# A nanobody against an Aquiflexum helix-turn-helix protein

The target is a helix-turn-helix domain-containing protein from Aquiflexum, possibly just one domain of it.

Target sequence: MEQEHVDLKSKQMKVGPIDGFIRSIRNDPRICISHIGLFTVLYHQQLEYGGQAPFPISRDEIMEAAKISSTATYFKILNQLADYGYIRYMPTYNRMKNSKVQII

Starting nanobody: QVQLQESGGGLVQAGGSLRLSCAASGSTFIFHFMDWDRQAPGKQRELVATINRYGNTYYADSVKGRFTISRDNAKNTVYLQMNSLKPEDTAVYYCNAVHIDSGGYWYFYWGQGTQVTVSS

Here is the predicted structure of the unmutated complex.
């Protein structure tokens, strides 16, 4: 569990990435369990790349880890996360290259 | 030290307009998110509008078409233009901002709030 620093007198708070995401979506009614699951898997993938940003993703690997069985659902949720501003998604249409994600 | 200061609240008749401003001081960075929440007496705080650093926006259904969020990154300021105001828009409006540093830490900032009262 990441350590949090809260300064209520200064009206600010510093937290780690998962805590930051969870707190940020508290007021965002567009976010559901699928978004949270996908974000969590993407953050885990970033850790596998040593914290690199942006980092490559494989659709099939991410879908398997996030328990998403439909590619339509996967792209819907992924693009929504990007549109809402929680990630930057850099797709590739070149089969020899991976798409990349930046968790902000 | 980052501080957020809301202004522009007040009393207005139904059908009128107000423009809220929230100026951030003490920051040398562009916030990843800036948003407006509101809380009416006896109600839970709700998101009104949000804008990310790329200009993408989202509005609560209750204000869509009537309110417009915008930001001026040069002034580190976010605005909420509120048109066609209704008595149910009466609330304290809060400005929030989020910065994410290169280390992956998230910094949340919030203001004191500004009162908006819409009379019928």
């Amino acid at each position: 569990m990441e350590q949090e620093h809260v300064d209520l007198k200064s009206k600010q708070m510093k937290v780690g990435p998962i805590d930051g995401f969870i707190r940020s979506i508290r007021n965002d009614p567009r976010i559901c369990i699928s978004h949270i699951g996908l974000f969590t898997v993407l953050y885990h993938q970033q850790l596998e790349y040593g914290g690199q940003a942006p980092f490559p993703i494989s659709r099939d690997e991410i879908m398997e880890a996030a328990k998403i069985s439909s590619t339509a659902t996967y792209f819907k949720i992924l693009n929504q996360l990007a549109d809402y501003g929680y990630i930057r998604y850099m797709p590739t249409y070149n089969r020899m290259k991976n798409s990349k994600v930046q968790i902000i | 030290q980052v501080q957020l200061q809301e202004s522009g609240g007040g009393l207005v008749q139904a059908g009128g307009s107000l423009r809220l401003s929230c100026a951030a001081s003490g920051s040398t960075f562009i916030f990843h998110f800036m948003d407006w929440d509101r809380q009416a007496p006896g109600k839970q705080r709700e998101l009104v509008a949000t804008i990310n650093r790329y200009g993408n926006t989202y509005y609560a259904d209750s204000v869509k078409g009537r309110f417009t969020i915008s930001r001026d990154n040069a002034k580190n300021t976010v605005y909420l233009q509120m048109n066609s105001l209704k008595p149910e828009d009466t609330a304290v409006y809060y400005c929030n901002a989020v910065h994410i540093d290169s280390g992956g830490y998230w910094y949340f900032y919030w203001g004191q709030g500004t009162q908006v009262t819409v009379s019928s």

The site includes an extended stretch from K11 to V15, a helical face bearing P17, G20, F21, R23 and S24, and a patch around G85, Y86 and I104. The binder's W106, F108 and W110 form backbone hydrogen bonds with target V15, M13 and K11, like neighbouring strands in a sheet. Numbering runs sequentially along each chain.

All structures and binding effects here are computed estimates, and none has been measured. Each trial mutates the working design, the best one so far.

## CDR3 and the target strand

Trial 1. For Y105W, predicted binding to the target is higher. At this CDR3 position, tyrosine rests against target K14 alone. Tryptophan keeps that contact and reaches E2, E4, V15 and G16, so its broader ring probably helps by covering more surface. W105 enters the working design.

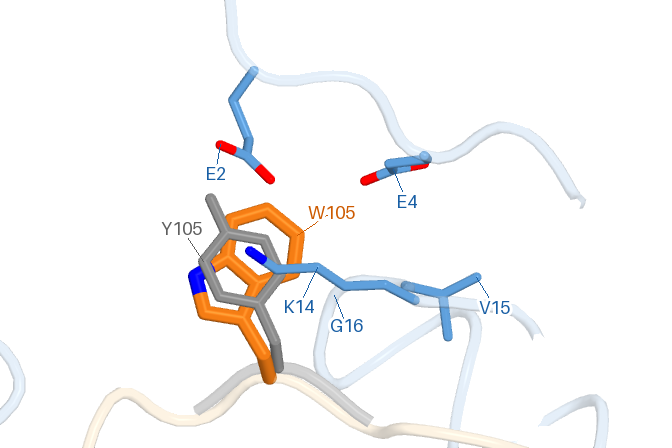
Y105W beside target E2, E4 and K14 to G16, with the old side chain gray, the new one orange and target residues blue. Here and below, any dashes link polar atoms that lie close in one sampled model; the text counts only contacts that most of the models share.

Trial 2. I100P, G104R, F108V and Y109N on the target: a large predicted impairment. The model cannot place this CDR3 variant reliably. Beforehand, binder I100 meets target I104, G104 skims V15 to P17, F108 covers M13, V15, G20 and R23, and Y109 lies against Q12. Lost aromatic surface or altered loop geometry could be responsible. None is kept.

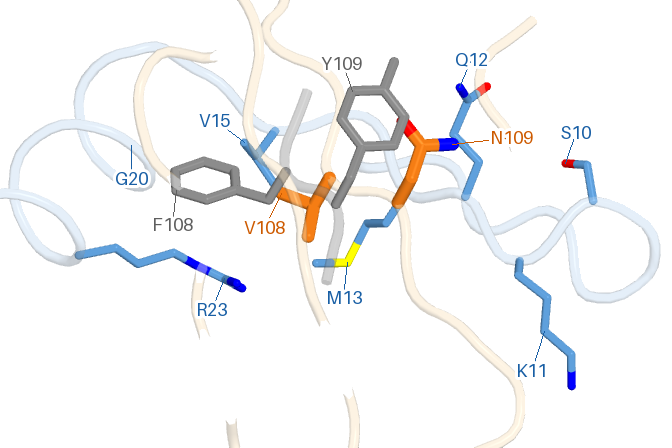
F108V and Y109N with target S10 to M13, V15, G20 and R23.

## The helical face and the target's C-terminus

Trial 3. The F33R, V98Y, W106Y variant is predicted to bind far more avidly than the working design. In CDR1, arginine replaces phenylalanine's packing on target G85 and Y86 with hydrogen bonds to Y86 and the S24 backbone. In CDR3, valine only grazes target S24, whereas Y98 lies against S24 and I104 and hydrogen-bonds to the I104 backbone. Y106 retains the backbone bond to target V15 and contact with P17 and G20, but loses F21.

Binder Y54 and N56 also gain contact with target R88 and G85, and binder Y107 hydrogen-bonds to K14. Better reach and polar pairing plausibly explain the gain, though the credit cannot be divided. All three mutations carry forward.

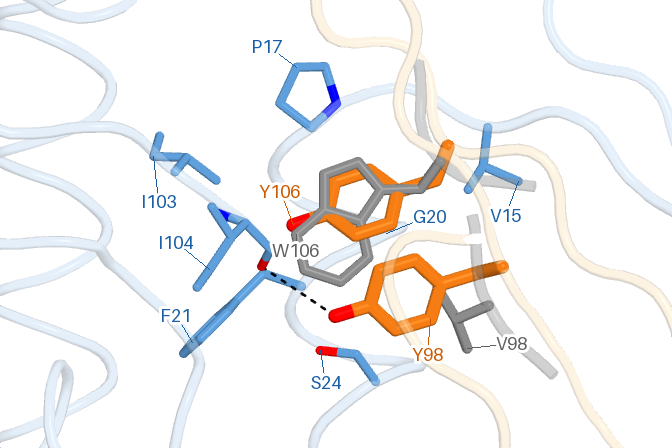
W106Y and V98Y with target V15, P17, G20, F21, S24, I103 and I104.

Trial 4. For R33F, Y98V, W105F and Y107N, predicted binding is much lower. Reverting binder positions 33 and 98 removes their hydrogen bonds, and CDR2 loses contact with target G85, R88 and I104. F105 covers less than tryptophan, while N107 touches target K14 without hydrogen-bonding to it. A new salt bridge from binder D101 to K14, among other gains, apparently cannot compensate. The working design stands.

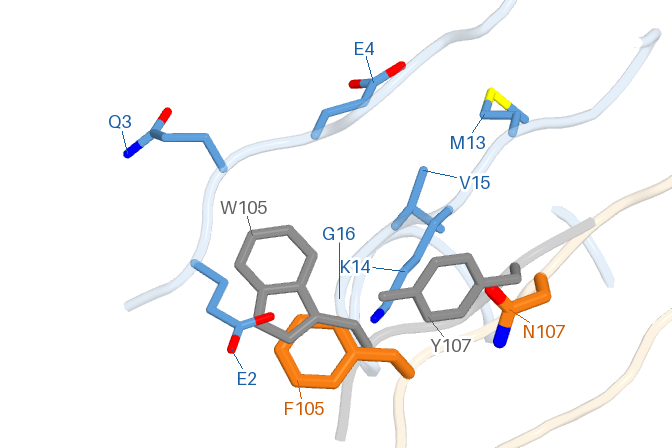
W105F and Y107N with target E2 to E4 and M13 to G16.

Trial 5. Y98L on the target: a large predicted impairment. Leucine, like valine, only brushes target S24 and gives up tyrosine's packing and hydrogen bond at I104. CDR2 again loses contacts. This single mutation suggests that hydrophobicity is insufficient here, and that tyrosine's long, hydroxyl-tipped ring helps seat the neighbouring loop too. Y98 stays.

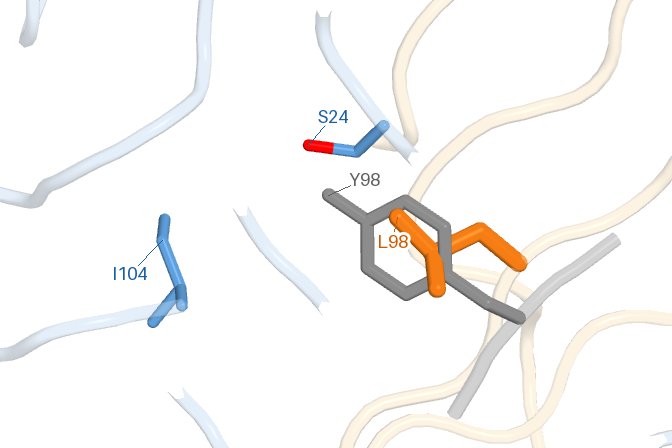
Y98L with target S24 and I104.

Trial 6. The R33K, Y98R, I100L, D101Y variant is expected to bind far less avidly than the working design. No dependable complex emerges. Lysine lacks the branched hydrogen-bonding group that R33 offers target S24 and Y86, R98 lacks tyrosine's ring, and L100 reshapes the side chain against target I103 and I104. Removing binder D101's like charge near target E2 does not rescue the set, which is dropped.

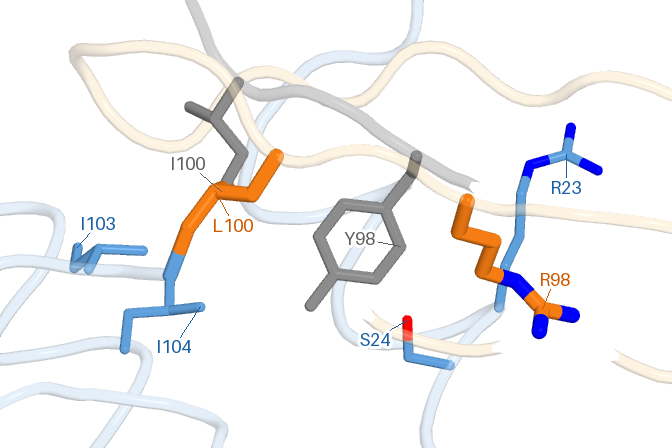
I100L and Y98R with target R23, S24, I103 and I104.

## Along the CDR3 loop

Trial 7. For G103S, predicted binding is steady. Neither glycine nor serine makes lasting contact with the target from this CDR3 position, which presumably explains the tolerance. The working design keeps glycine.

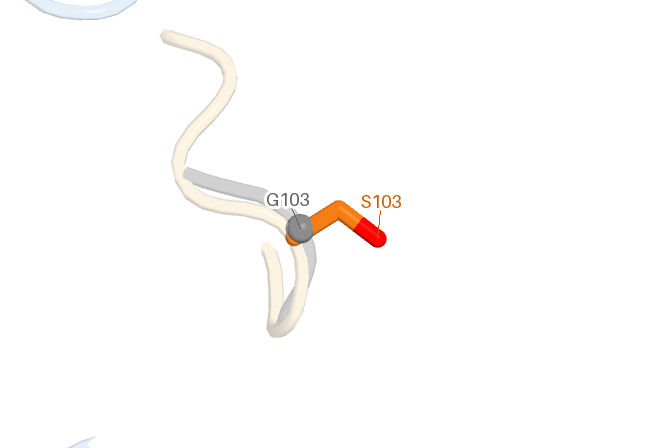
G103S, with no target residue near enough to draw.

Trial 8. Y54H, D101T, Y107S and F108L on the target: a severe predicted impairment. The binding arrangement becomes uncertain. The mutations shrink the CDR2 ring against target R88 and I104, neutralize binder D101, and remove the CDR3 rings lying on target K14 and M13. Lost packing is a plausible cause, but no single mutation can be blamed. All are discarded.

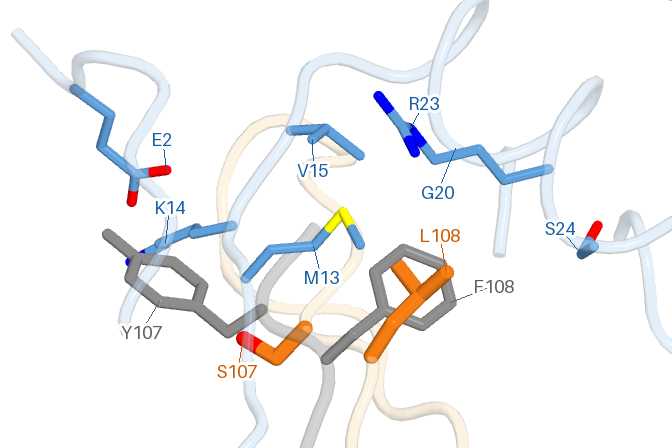
F108L and Y107S with target E2, M13 to V15, G20, R23 and S24.

Trial 9. The F108Q variant is predicted to bind far less avidly than the working design. Phenylalanine spans target M13 and V15 on the strand and G20, R23 and S24 on the helix. With glutamine, the model finds no convincing placement. Glutamine could still make the backbone bond to M13, so the loss probably reflects the missing nonpolar ring. F108 remains.

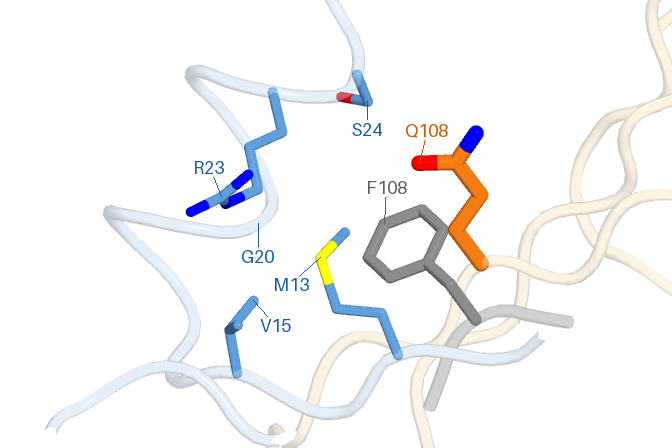
F108Q with target M13, V15, G20, R23 and S24.

Trial 10. For R33F, Y98K and Y106R, predicted binding is much lower. The variant has no reliable placement. It removes the arginine that bonds to target S24 and Y86, and puts flexible, charged chains where tyrosines meet target I104, P17 and G20. Those nonpolar surfaces probably suit rings better. Nothing carries forward.

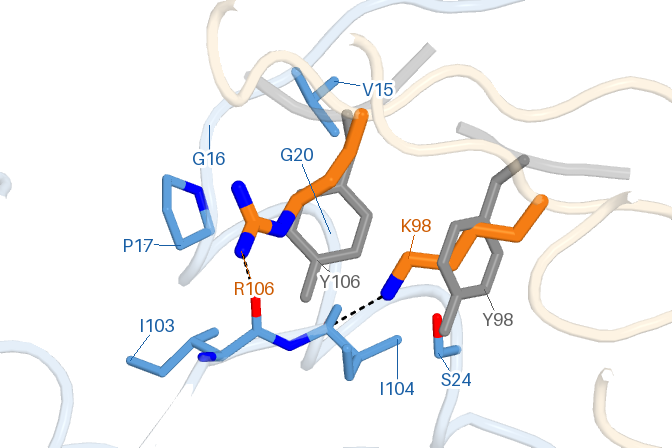
Y106R and Y98K with target V15 to P17, G20, S24, I103 and I104.

## CDR2 and the rest of the interface

Trial 11. N52T on the target: a predicted wash. In CDR2, asparagine grazes target G85 and I104, and threonine grazes only G85, so little seems at stake. New contacts from binder Q1 to target S10 and binder Y106 to target F21 bring no clear benefit. N52 stays.

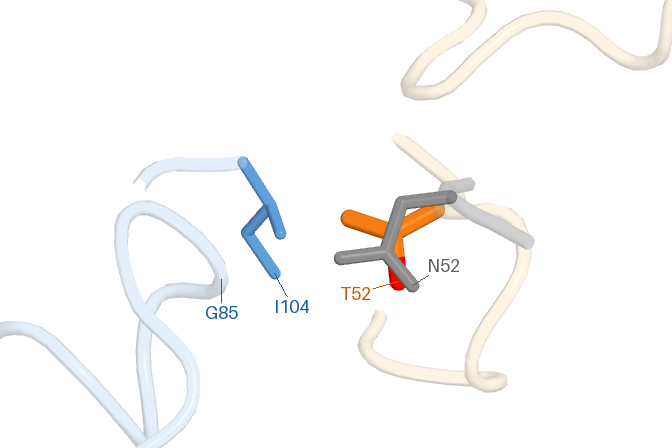
N52T with target G85 and I104.

Trial 12. The R53I variant is expected to bind about as well as the working design. Neither side chain consistently touches the target, suggesting that this CDR2 charge matters little. Binder N56 loses its contacts with target D83 and G85, while binder Q1 gains a hydrogen bond to S10. The mutation is set aside.

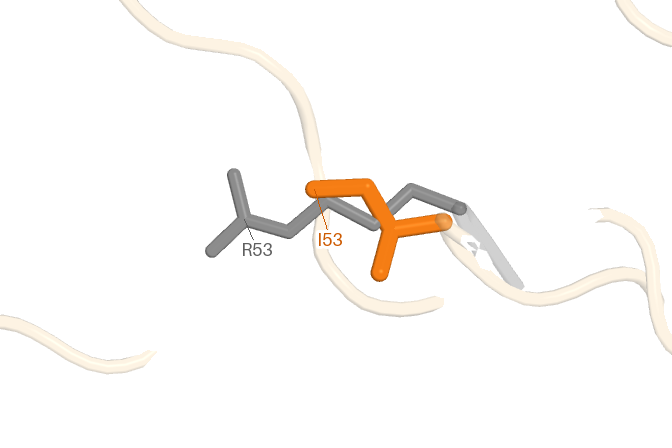
R53I, with no target residue close enough to show.

Trial 13. For Y54E, Y58P, Y106T and Y107K, predicted binding is far lower. The model yields no trustworthy complex. In CDR2, the lost tyrosines contact target R88 and I104, and P29 and R30. In CDR3, they cover target P17 and G20, and K14. Besides stripping away rings, the set puts lysine beside target K14, where repulsion may contribute. It is not kept.

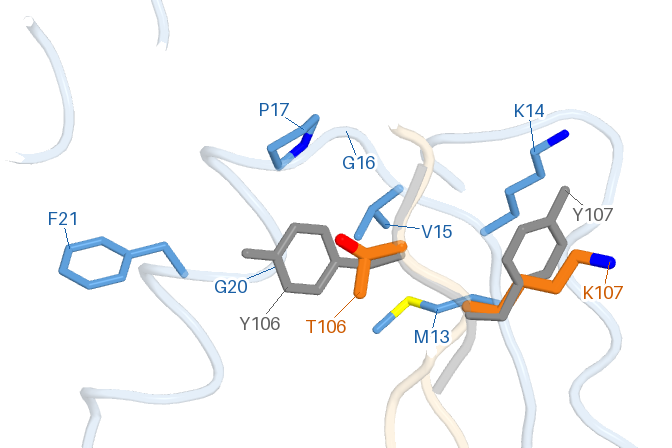
Y106T and Y107K with target M13 to P17, G20 and F21.

Trial 14. N52T, R53I, Y54L and Y107N on the target: a predicted improvement. T52 now settles against target G85, I53 reaches target I104, and L54 preserves tyrosine's contacts with R88 and I104. N107 loses the hydrogen bond to target K14, but binder D101 forms a salt bridge there, as in trial 4. Binder Y106 also touches target F21.

Since N52T and R53I are each neutral alone, the gain seems to need the other mutations or the combination. Perhaps the smaller L54 lets CDR2 sit closer. All four join the working design.

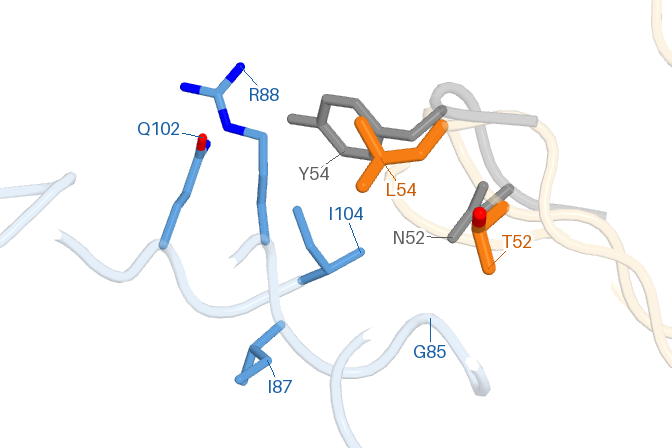
Y54L and N52T with target G85, I87, R88, Q102 and I104.

Trial 15. The I100Q, Y106L, F108V variant is predicted to bind far less avidly than the working design. Q100 trades packing on target I103 and I104 for a hydrogen bond to the I103 backbone. L106 shifts from target P17 and F21 toward V15 and I104, V108 retains only M13, and CDR2 loses contacts. The backbone bonds to V15 and M13 survive, suggesting that strand pairing needs side-chain packing to support it. The set is dropped.

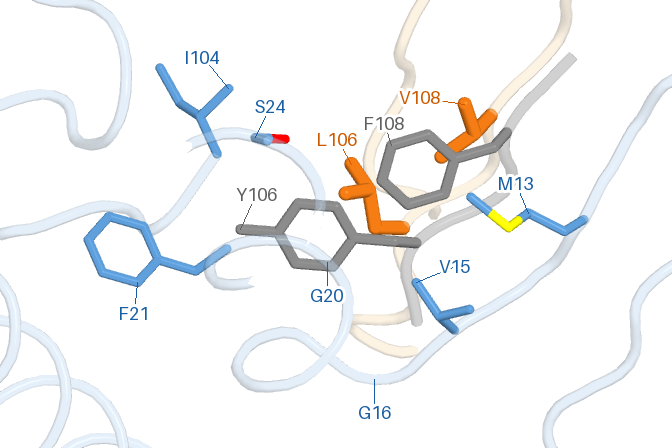
Y106L and F108V with target M13, V15, G16, G20, F21, S24 and I104.

Trial 16. For R33G, L54F, Y58A and D101I, predicted binding is much lower. The variant cannot be placed with confidence. Glycine cannot supply R33's bonds to target S24 and Y86, alanine removes the ring against P29 and R30, and isoleucine cannot form a salt bridge with K14. F54 adds bulk near target R88. Their separate effects are unknown, and none is kept.

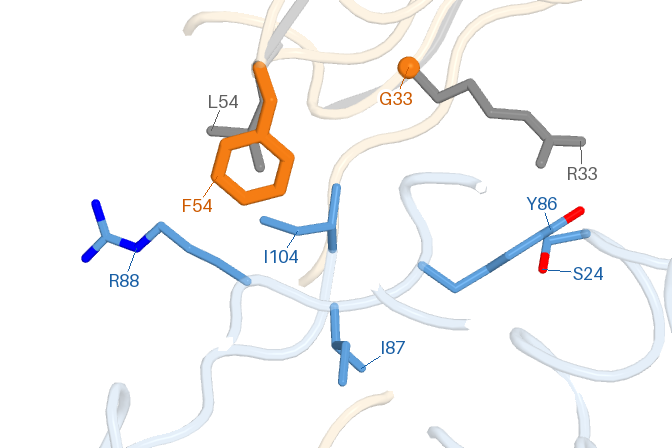
L54F and R33G, laid onto the earlier design's pose, with target S24, Y86 to R88 and I104.

## What the target asks of a binder

The best design comes from trial 14 and carries F33R, N52T, R53I, Y54L, V98Y, Y105W, W106Y and Y107N. It is predicted to bind far better than the start, with a confidently modelled interface.

Final nanobody: QVQLQESGGGLVQAGGSLRLSCAASGSTFIFHRMDWDRQAPGKQRELVATITILGNTYYADSVKGRFTISRDNAKNTVYLQMNSLKPEDTAVYYCNAYHIDSGGWYNFYWGQGTQVTVSS

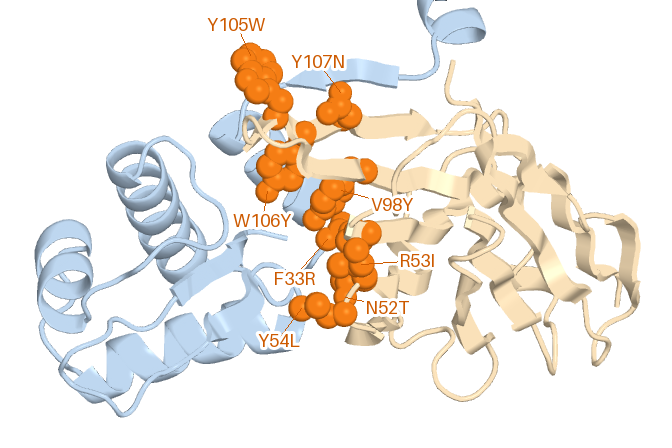
The whole final complex, with the target pale blue, the binder pale orange and side chains that differ from the start as orange spheres.

The predictions favor backbone pairing from binder positions 106, 108 and 110 to target V15, M13 and K11, supported by aromatic side chains. Single mutations give the clearest evidence: phenylalanine at binder 108 bridges strand and helix, tyrosine at 98 links target S24 and I104, and tryptophan at 105 covers K14 to G16.

With less certainty, they favor binder R33 bonding to target S24 and Y86, a ring at binder 106 over target P17 and G20, aliphatic side chains at binder 53, 54 and 100 around target I104, and binder D101 opposite target K14. Binder position 103 tolerates serine. The changes to avoid are those that remove the ring at 98 or 108, since every such variant fares far worse in the predictions, even when the backbone pairing holds.